The starting design is a 63-residue minibinder that lies against its target, a MarR family transcriptional regulator from Eubacteriales, using its first helix, the loop that follows, the end of its third helix and a short C-terminal tail.

Target sequence: MDERTVRIEENLRRVCYKIKKKGREILNDVDITPPQFEALQYLIYEQNLTIGELSSRMYLACSTVTDLLDRMERNELVKRVKDENDRRIVRIEVLQKGHDLLQSVMETRRKYVAEIMTELSEDTINGIDDSFRIFNEKVEL

Starting binder sequence: MELTEEEIKEIVAGAWVDLDKDTDDDTMLSLIKEKAKEKGVENEEHIEILLNLLKEKLDDAFI

Predicted complex (target, then binder):
């Protein structure tokens, strides 16, 4: 096995571990639970999901997701809205508090990444940027 | 006694949805034991497997 390939695999695995641990720390400072945060991300990134669609994304039973949404609605993160074209369809809208929470978490994560790069040269930063972009394009799932 | 895939899914999902902001190991273990007991699962090796799956789900909370 090529020594460079071994180092790349090891560093990738270690970076992933460290970034995940940092994410846990950031969530400890936010006023939502981890399952609520997972749901909030799907609802913002994919917009206007039904309960059934959210259930599929989270791999949870619809009844379980309904309970989760009830708690999120009481915390003013989301609300249920009837579809404009078919009133039998209920969609989930994210409220301002929910948008503000996700934005705050993402800003904190981005500030952390910026701090890592503070003492690096511009050439090193560009190399990191290019390398992650290329590797991300090549990895297929 | 072996865990079925359905038992694993139901126990971990039940624990995940009820997980609070305080995500320490003792809290997660207690929650896993509670949900597992509801399904008749009390074997310590099975509990450890379920706890590790819950921890993995927490690690993957960012999409």
């Amino acid at each position: 096995m090529d020594e460079r390939t071994v180092r790349i695999e090891e560093n990738l695995r270690r970076v992933c571990y460290k970034i995940k641990k940092k994410g846990r720390e950031i969530l400890n400072d936010v006023d939502i639970t981890p399952p609520q945060f997972e749901a909030l991300q799907y609802l913002i990134y994919e917009q206007n999901l039904t309960i059934g669609e959210l259930s599929s994304r989270m791999y949870l039973a619809c009844s379980t997701v309904t309970d989760l949404l009830d708690r999120m609605e009481r915390n003013e993160l989301v609300k249920r809205v009837k579809d404009e074209n078919d009133r039998r369809i209920v969609r989930i809208e994210v409220l301002q508090k929910g948008h503000d929470l996700l934005q705050s978490v993402m800003e904190t994560r981005r500030k952390y990444v910026a701090e890592i790069m503070t003492e690096l040269s511009e050439d090193t930063i560009n190399g990191i940027d290019d390398s992650f972009r290329i590797f991300n394009e090549k990895v297929e799932l | 006694m072996e865990l079925t895939e359905e038992e694993i899914k139901e126990i971990v999902a039940g624990a995940w949805v009820d997980l609070d902001k305080d995500t320490d190991d003792d809290t997660m273990l207690s929650l896993i034991k509670e949900k597992a007991k509801e399904k008749g699962v009390e074997n310590e090796e099975h509990i450890e497997i379920l706890l590790n799956l819950l921890k993995e789900k927490l690690d993957d909370a960012f999409i």

On the first helix, binder W16 rests against target P34 and P35 and hydrogen bonds to E38, while binder V17 meets target L60 and T64. On the third helix, binder K57, D59 and D60 form salt bridges with target E38, R24 and K20, respectively. In the tail, binder F62 sits among target G23, L27, F37, V105 and R109, and its neighbours A61 and I63 make backbone hydrogen bonds to target Q41. All structures and outcomes here are computed, so experiments might show something different. Each mutant is built from and compared with the baseline, the best design so far, which is initially the starting design.

Under W16R+D59Q, predicted binding to the target is far worse. The first swap removes the indole ring that covers target P34 and P35, and the second removes the charge that pairs with target R24. The mutant has no reliable placement on the target, so its new contacts are unknown, and either loss could be responsible.

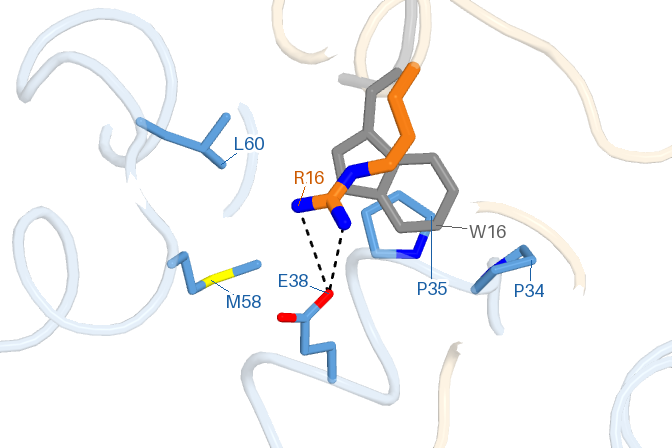
Binder swap W16R beside target P34, P35 and E38, with the old side chain in gray, the new one in orange and target residues in blue. Here and below, any dashes link polar atoms that lie close in one sampled model; the text follows the consensus of the predictions, so the two can differ.

Judged against the baseline, K21Y+A61W confers greatly diminished predicted binding. Binder K21 originally lies against target D31, and the small A61 bonds through its backbone to target Q41. Both swaps introduce large rings that may be hard to accommodate, but the modelled complex is too uncertain to reveal a clash at either site.

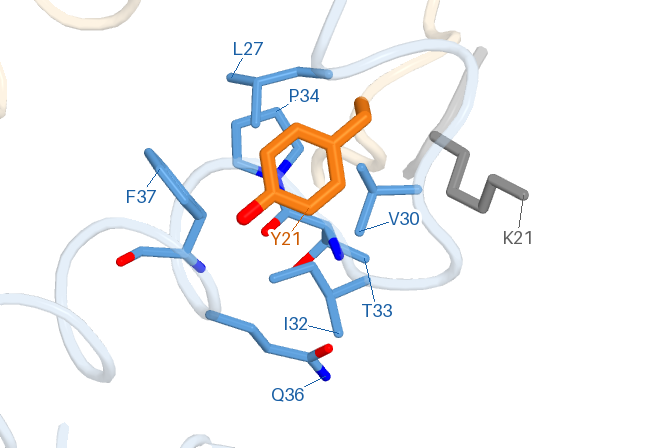
Binder swap K21Y near target V30, I32 and T33, with the mutant laid onto the earlier design's pose.

The predicted change in binding for K21D+I63F is a large decrease. Aspartate brings a negative charge to a position that adjoins target D31, while phenylalanine replaces a branched side chain fitted against target Q41 and Y42. No dependable arrangement emerges to distinguish a problem of charge from one of shape.

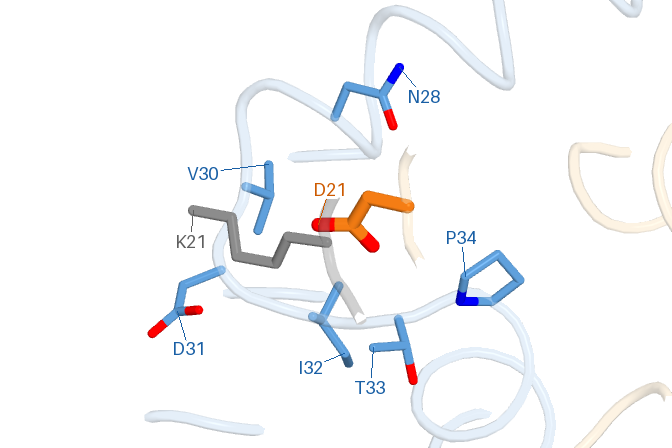
Binder swap K21D with target N28, V30, D31 and I32.

Under K9M+W16M+I63N, modelled binding is much weaker, and the binder cannot be placed with confidence. Binder K9 only grazes target Y59, whereas W16 covers the target's proline pair and I63 leans on target Q41 and Y42. Losing the broad ring or making the terminal side chain polar therefore seems a likelier cause than the swap at position 9.

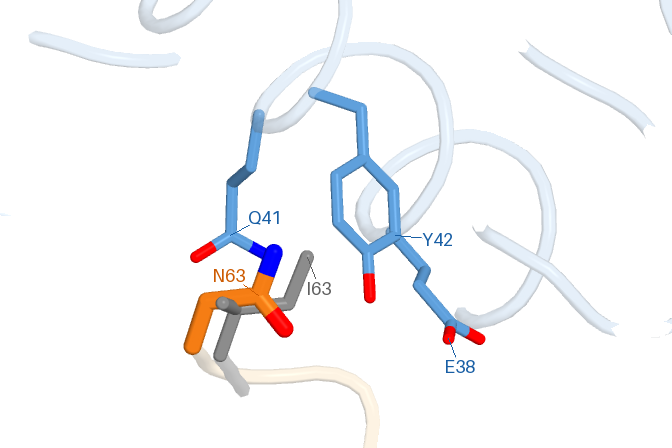
Binder swap I63N with target E38, Q41 and Y42.

Relative to the baseline, D59V+A61E is predicted to diminish binding sharply. Valine cannot keep the salt bridge from binder D59 to target R24, and glutamate adds a charge just beside the largely nonpolar seat of binder F62. Both are plausible costs, although the mutant's own contacts remain unresolved.

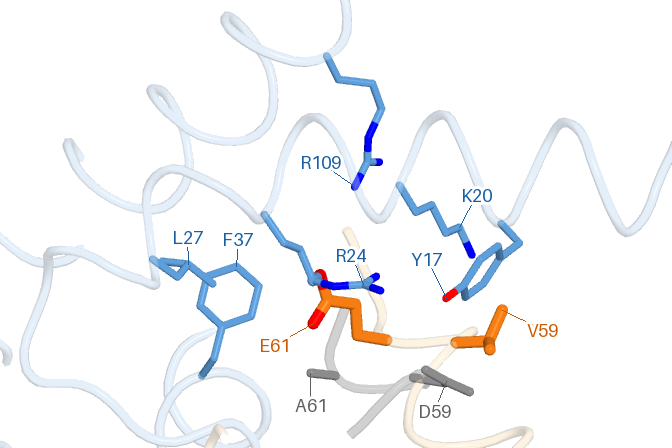
Binder swaps A61E and D59V with target K20, R24, L27 and F37.

For K21I+F62T, the computed change in binding is a steep drop, again without a well-defined complex. Threonine is small and polar, a poor substitute for the ring that spans target G23, L27 and F37. That is the more obvious loss, though the accompanying swap beside target D31 may contribute.

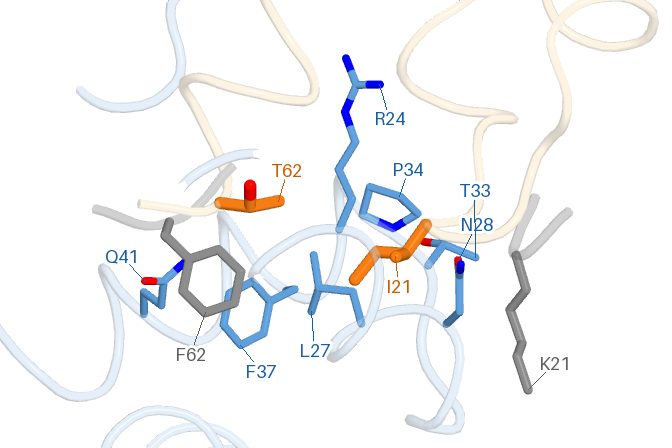
Binder swaps F62T and K21I near target L27, N28, P34 and F37, with the mutant laid onto the earlier design's pose.

Under V17I+K21Q+D60H, predicted binding is worse. Binder I17 keeps the backbone hydrogen bond to target R71 and exchanges contact with target L60 for L68, while binder Q21 meets target I32 in place of D31. Binder H60 finds no lasting partner, so the salt bridge to target K20 disappears, as does the one between binder K57 and target E38. These losses appear to outweigh a new contact between binder I63 and target Y45.

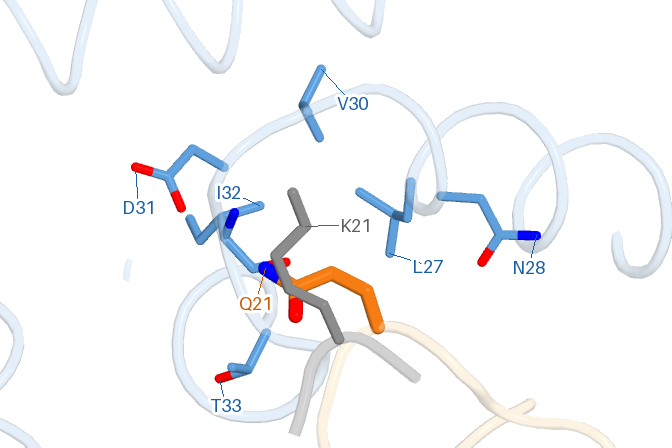
Binder swap K21Q with target V30, D31, I32 and T33.

Compared with the baseline, A13L+D59R+D60N gives far poorer modelled binding and no trustworthy pose. The mutant gives up both acids that face target K20 and R24, and puts a positive charge in their place that could repel this basic patch. Leucine also adds bulk where binder A13 just reaches target L60.

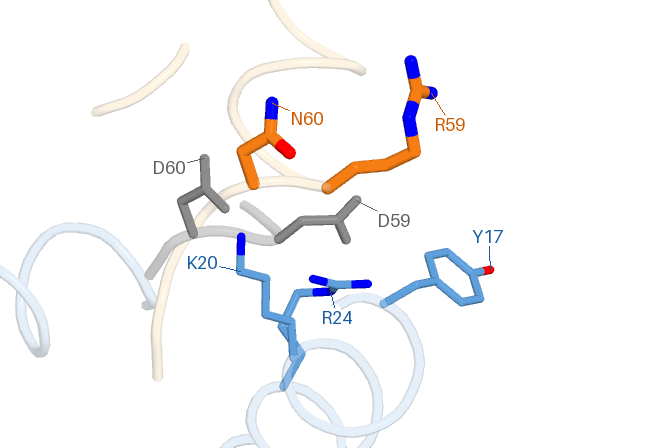
Binder swaps D59R and D60N with target Y17, K20 and R24.

The expected change in binding for D59E+D60Q is a decrease. Binder E59 still touches target K20 but no longer bridges to R24, and the neutral Q60 loses the bridge to target K20. Binder F62 also trades contact with target R109 for R24. Because glutamate keeps the charge yet loses the pairing, the shorter reach of aspartate seems to suit position 59.

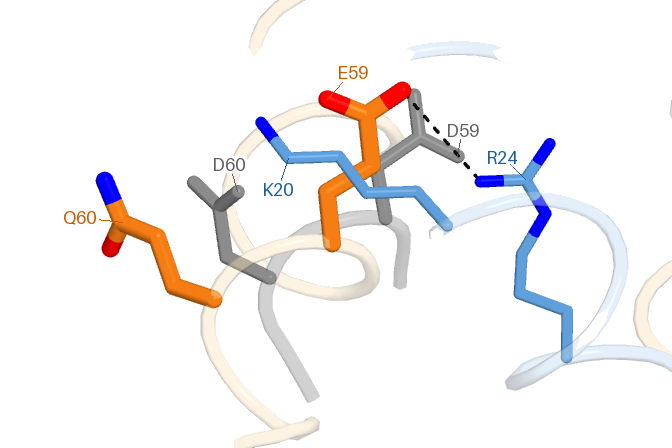
Binder swaps D59E and D60Q with target K20 and R24.

Under K9I+A13G, predicted binding is better. Where lysine only skims target Y59, binder I9 settles against both Y59 and L60, an aromatic and aliphatic surface suited to a branched hydrocarbon. Binder G13 makes little contact, though losing a methyl group may let the helix sit differently. Binder V17 shifts from target L60 to L68, binder K57 gains a hydrogen bond to the backbone of target M58, and binder L19 and T23 release target P34. The two swaps are not tested separately, and both enter the baseline.

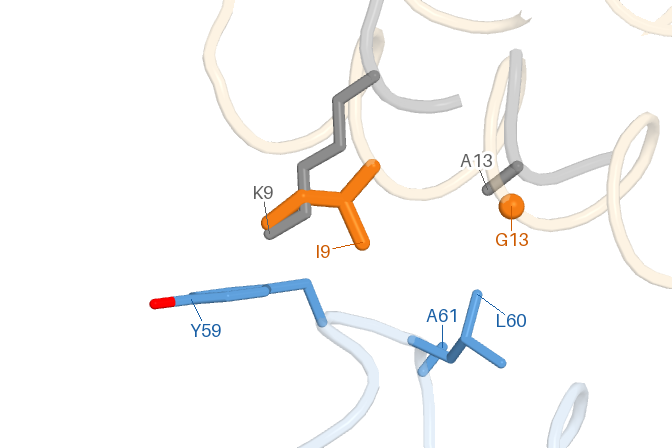
Binder swaps K9I and A13G with target Y59, L60 and A61.

Judged against this new baseline, G14K+K57E+F62V confers greatly reduced predicted binding. Binder E57 places a negative charge near target E38, turning a salt bridge into a likely repulsion. Binder V62 only brushes target F37 and Q41, abandoning the ring's contacts with target G23, R24 and L27. Binder W16 and A61 also lose their hydrogen bonds to target E38 and Q41. Position 14 stays in marginal contact with target T64, so the other swaps offer the clearer explanations.

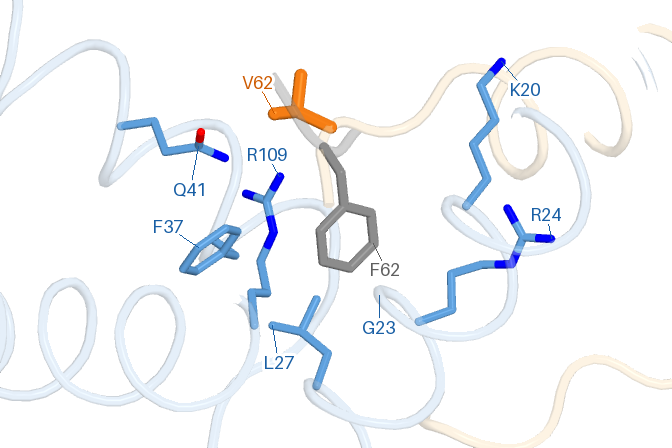
Binder swap F62V with target G23, R24, L27, F37 and Q41.

For G13S+K57S+L58E, the modelled change in binding is a large decrease, and the binder's position becomes uncertain. Serine has neither the charge nor the reach that lets binder K57 engage target E38 and M58. Glutamate at binder position 58 might pair with target R24, but it replaces a leucine that also covers the nonpolar target P34. The role of the swap at position 13 is unclear.

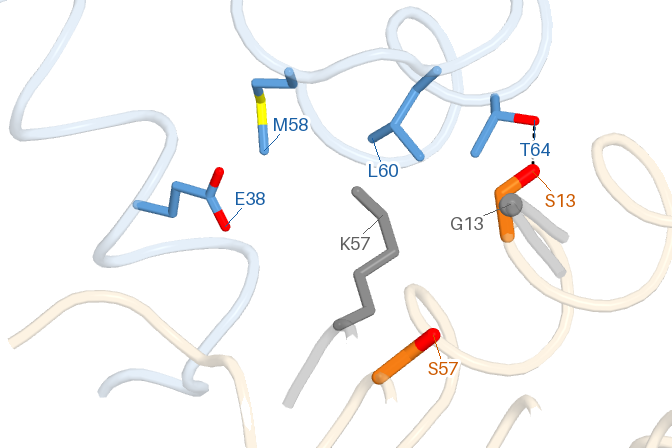
Binder swaps K57S and G13S with target E38, M58, L60 and T64.

Under K21E+L58T+F62I, predicted binding is essentially unaffected, and the baseline stands. The contacts nevertheless change considerably. Binder I62 leaves the target's L27 and F37 surface to lie against E38 and Y42, with backbone hydrogen bonds to target E38 and Q41. Binder T58 and D59 make backbone bonds to target R24 and K20, while binder E21 lacks the lysine's bond to target V30. Binder W16 gives up target P34 and E38 and gains M58. The new interactions apparently offset those lost.

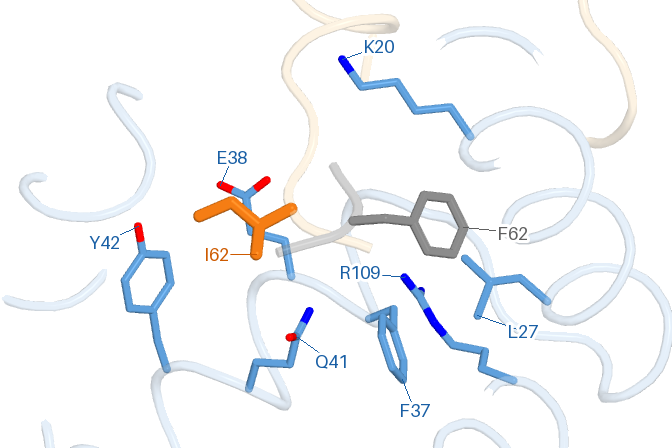
Binder swap F62I with target L27, F37, E38, Q41 and Y42.

Set against the baseline, K57N+F62W+I63V is expected to bind far less well. Binder N57 keeps neither of the lysine's links to target E38 and M58. The larger W62 lies against target I19, G23 and R109, leaving L27 and F37, while binder V63 touches target E38 and retains its backbone bond to Q41. Binder W16 and A61 lose their hydrogen bonds, and binder L58 parts from target P34. New bonds from binder K21 to the target backbone at L27 and I32 seem insufficient to compensate.

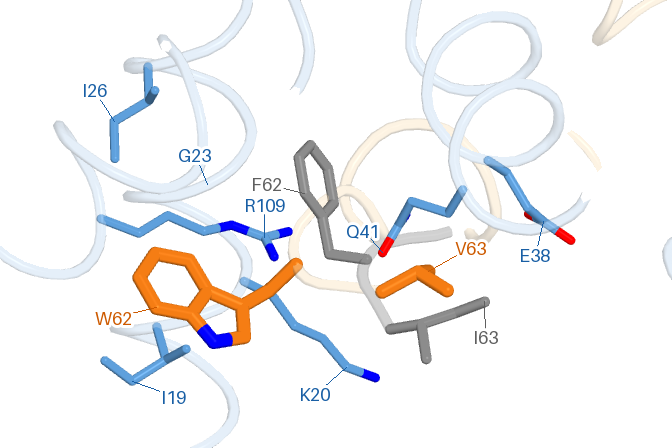
Binder swaps F62W and I63V with target I19, G23, E38, Q41 and R109.

The predicted change in binding for A61F+F62M+R63, with that arginine introduced by I63R, is a large increase. Binder F61 preserves the backbone bond to target Q41 and adds a ring that contacts target R24, L27, P34, F37 and E38. The flexible binder M62 still covers target G23, L27 and F37, perhaps leaving room for its larger neighbour. Binder R63 lies along target Q41 and Y42, hydrogen bonds to Y42, and makes backbone bonds to target Q41 and R109. Farther away, binder E5 gains contact with target Y59. The tail seems to combine fuller nonpolar coverage with added polar anchoring, and all three swaps join the baseline.

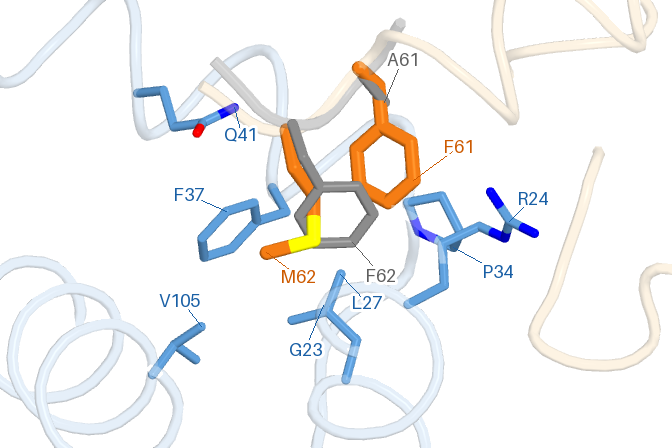
Binder swaps F62M and A61F with target G23, R24, L27, P34 and F37.

Under D20Q+K21R+F61A, computed binding is far worse. Binder Q20 remains peripheral, and R21 keeps a hydrogen bond to the backbone of target N28 but not V30. Alanine at binder position 61 retains target E38 and Q41 but cannot reach R24, L27, P34 or F37. Binder D60 loses its bridge to target K20, and binder R63 its backbone bond to target Q41, although binder K57 pairs with target E38 again. Removing the ring probably loosens the tail, but the loop swaps may share responsibility.

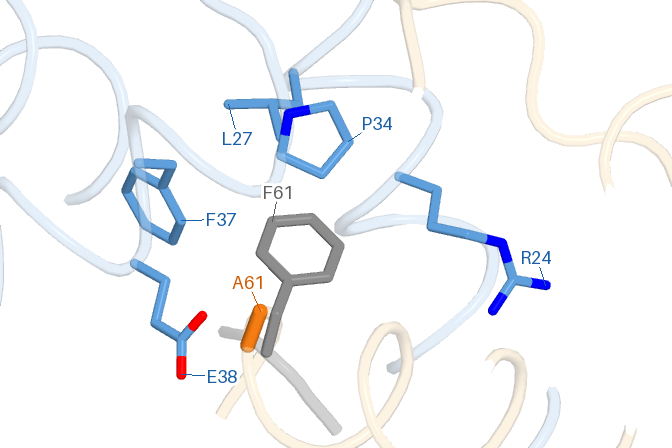
Binder swap F61A with target R24, L27, P34, F37 and E38.

Judged against the baseline, V17A+D20N confers no appreciable change in predicted binding and is not carried forward. Binder A17 loses contact with target T64 and L68 while keeping its backbone bond to R71, and binder N20 stays at the fringe of target T33 and P34. The salt bridge from binder D18 to target R71 also disappears. The contacts do not explain why these losses cost so little.

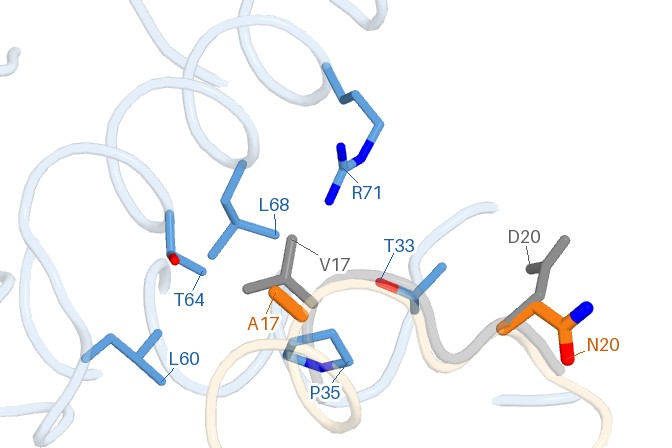
Binder swaps V17A and D20N with target T33, T64, L68 and R71.

For E5M+L19M+R63Y, the expected change in binding is a large decrease. Binder M5 loses the glutamate's hydrogen bond and contact with target Y59, while binder M19 remains marginal. Binder Y63 leaves target Q41 and Y42 for G23, R24, L27 and P34, the surface that binder F61 and M62 occupy in the baseline. Such competition may disturb the wider fit, since binder I9 also parts from target Y59, and binder W16 and K57 lose their hydrogen bonds to target E38 and M58.

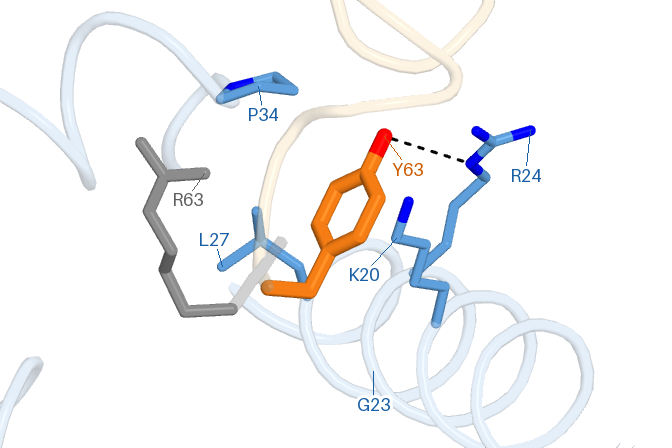
Binder swap R63Y near target G23, R24, L27 and P34, with the old binder laid onto the new pose.

Under I9K+K21N+F61A, predicted binding is much worse. Binder K9 still meets target Y59 and L60 but loses target A61, and binder N21 bonds to the target backbone at I32 instead of N28 and V30. Alanine at binder position 61 again gives up most of the ring's contacts, with the same loss of the binder D60 salt bridge and the backbone bond from binder R63 to target Q41. This recurrence with different accompanying swaps strengthens the inference that binder F61 organizes the tail, although neither mutant isolates it.

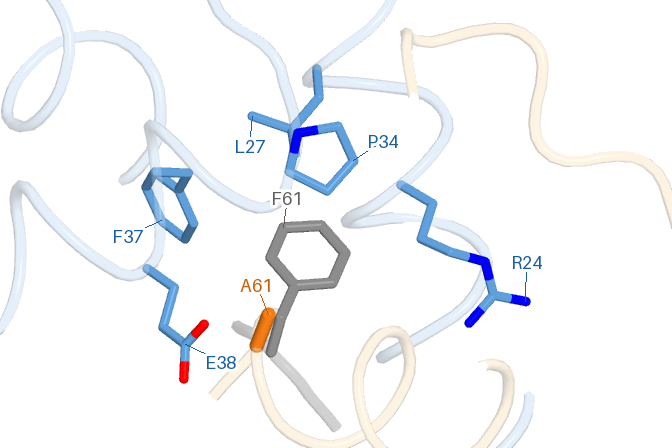
Binder swap F61A beside target R24, L27, P34, F37 and E38.

The best design overall carries K9I+A13G+A61F+F62M+I63R. It is predicted to bind far better than the starting design, and its interface is modelled with confidence.

Final binder sequence: MELTEEEIIEIVGGAWVDLDKDTDDDTMLSLIKEKAKEKGVENEEHIEILLNLLKEKLDDFMR

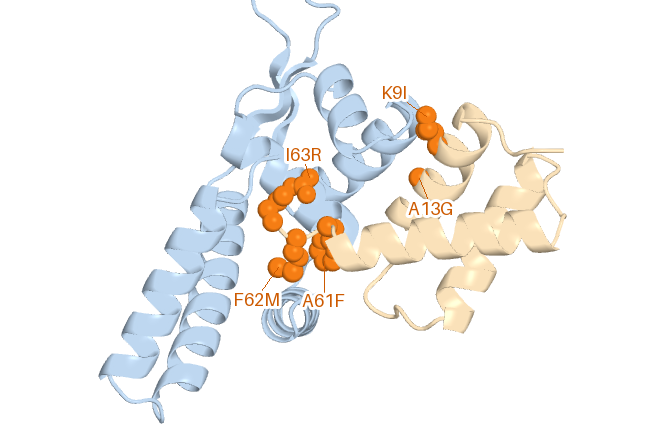
The whole final complex, with the target in pale blue, the binder in pale orange and the side chains that differ from the start as orange spheres.

The predictions favor a binder whose tail covers the largely nonpolar target surface around G23, L27, P34 and F37 while keeping backbone hydrogen bonds to target Q41. The best combination tried has phenylalanine at binder position 61, a flexible methionine at 62, and an arginine at 63 that reaches target Y42. Just before the tail, they favor aspartates at binder positions 59 and 60 opposite target R24 and K20, leucine at 58 against target R24 and P34, and lysine at 57 near target E38 and M58. On the first helix, the preferred design sets binder I9, accompanied by G13, against target Y59 and L60, and keeps binder W16 over target P34 and P35. Binder positions 17 and 20 appear more tolerant.

The changes to avoid, bearing in mind that each is tested only in combination, are removing the binder's acids at 59 and 60, neutralizing or reversing the charge at 57, and replacing W16. In the tail, mutants that return position 61 to alanine, put threonine, valine or tryptophan at 62, or end in an aromatic residue all have much weaker predicted binding. The models appear to reward nonpolar side chains of a suitable size and position, with the neighbouring charge pairs and backbone bonds left intact.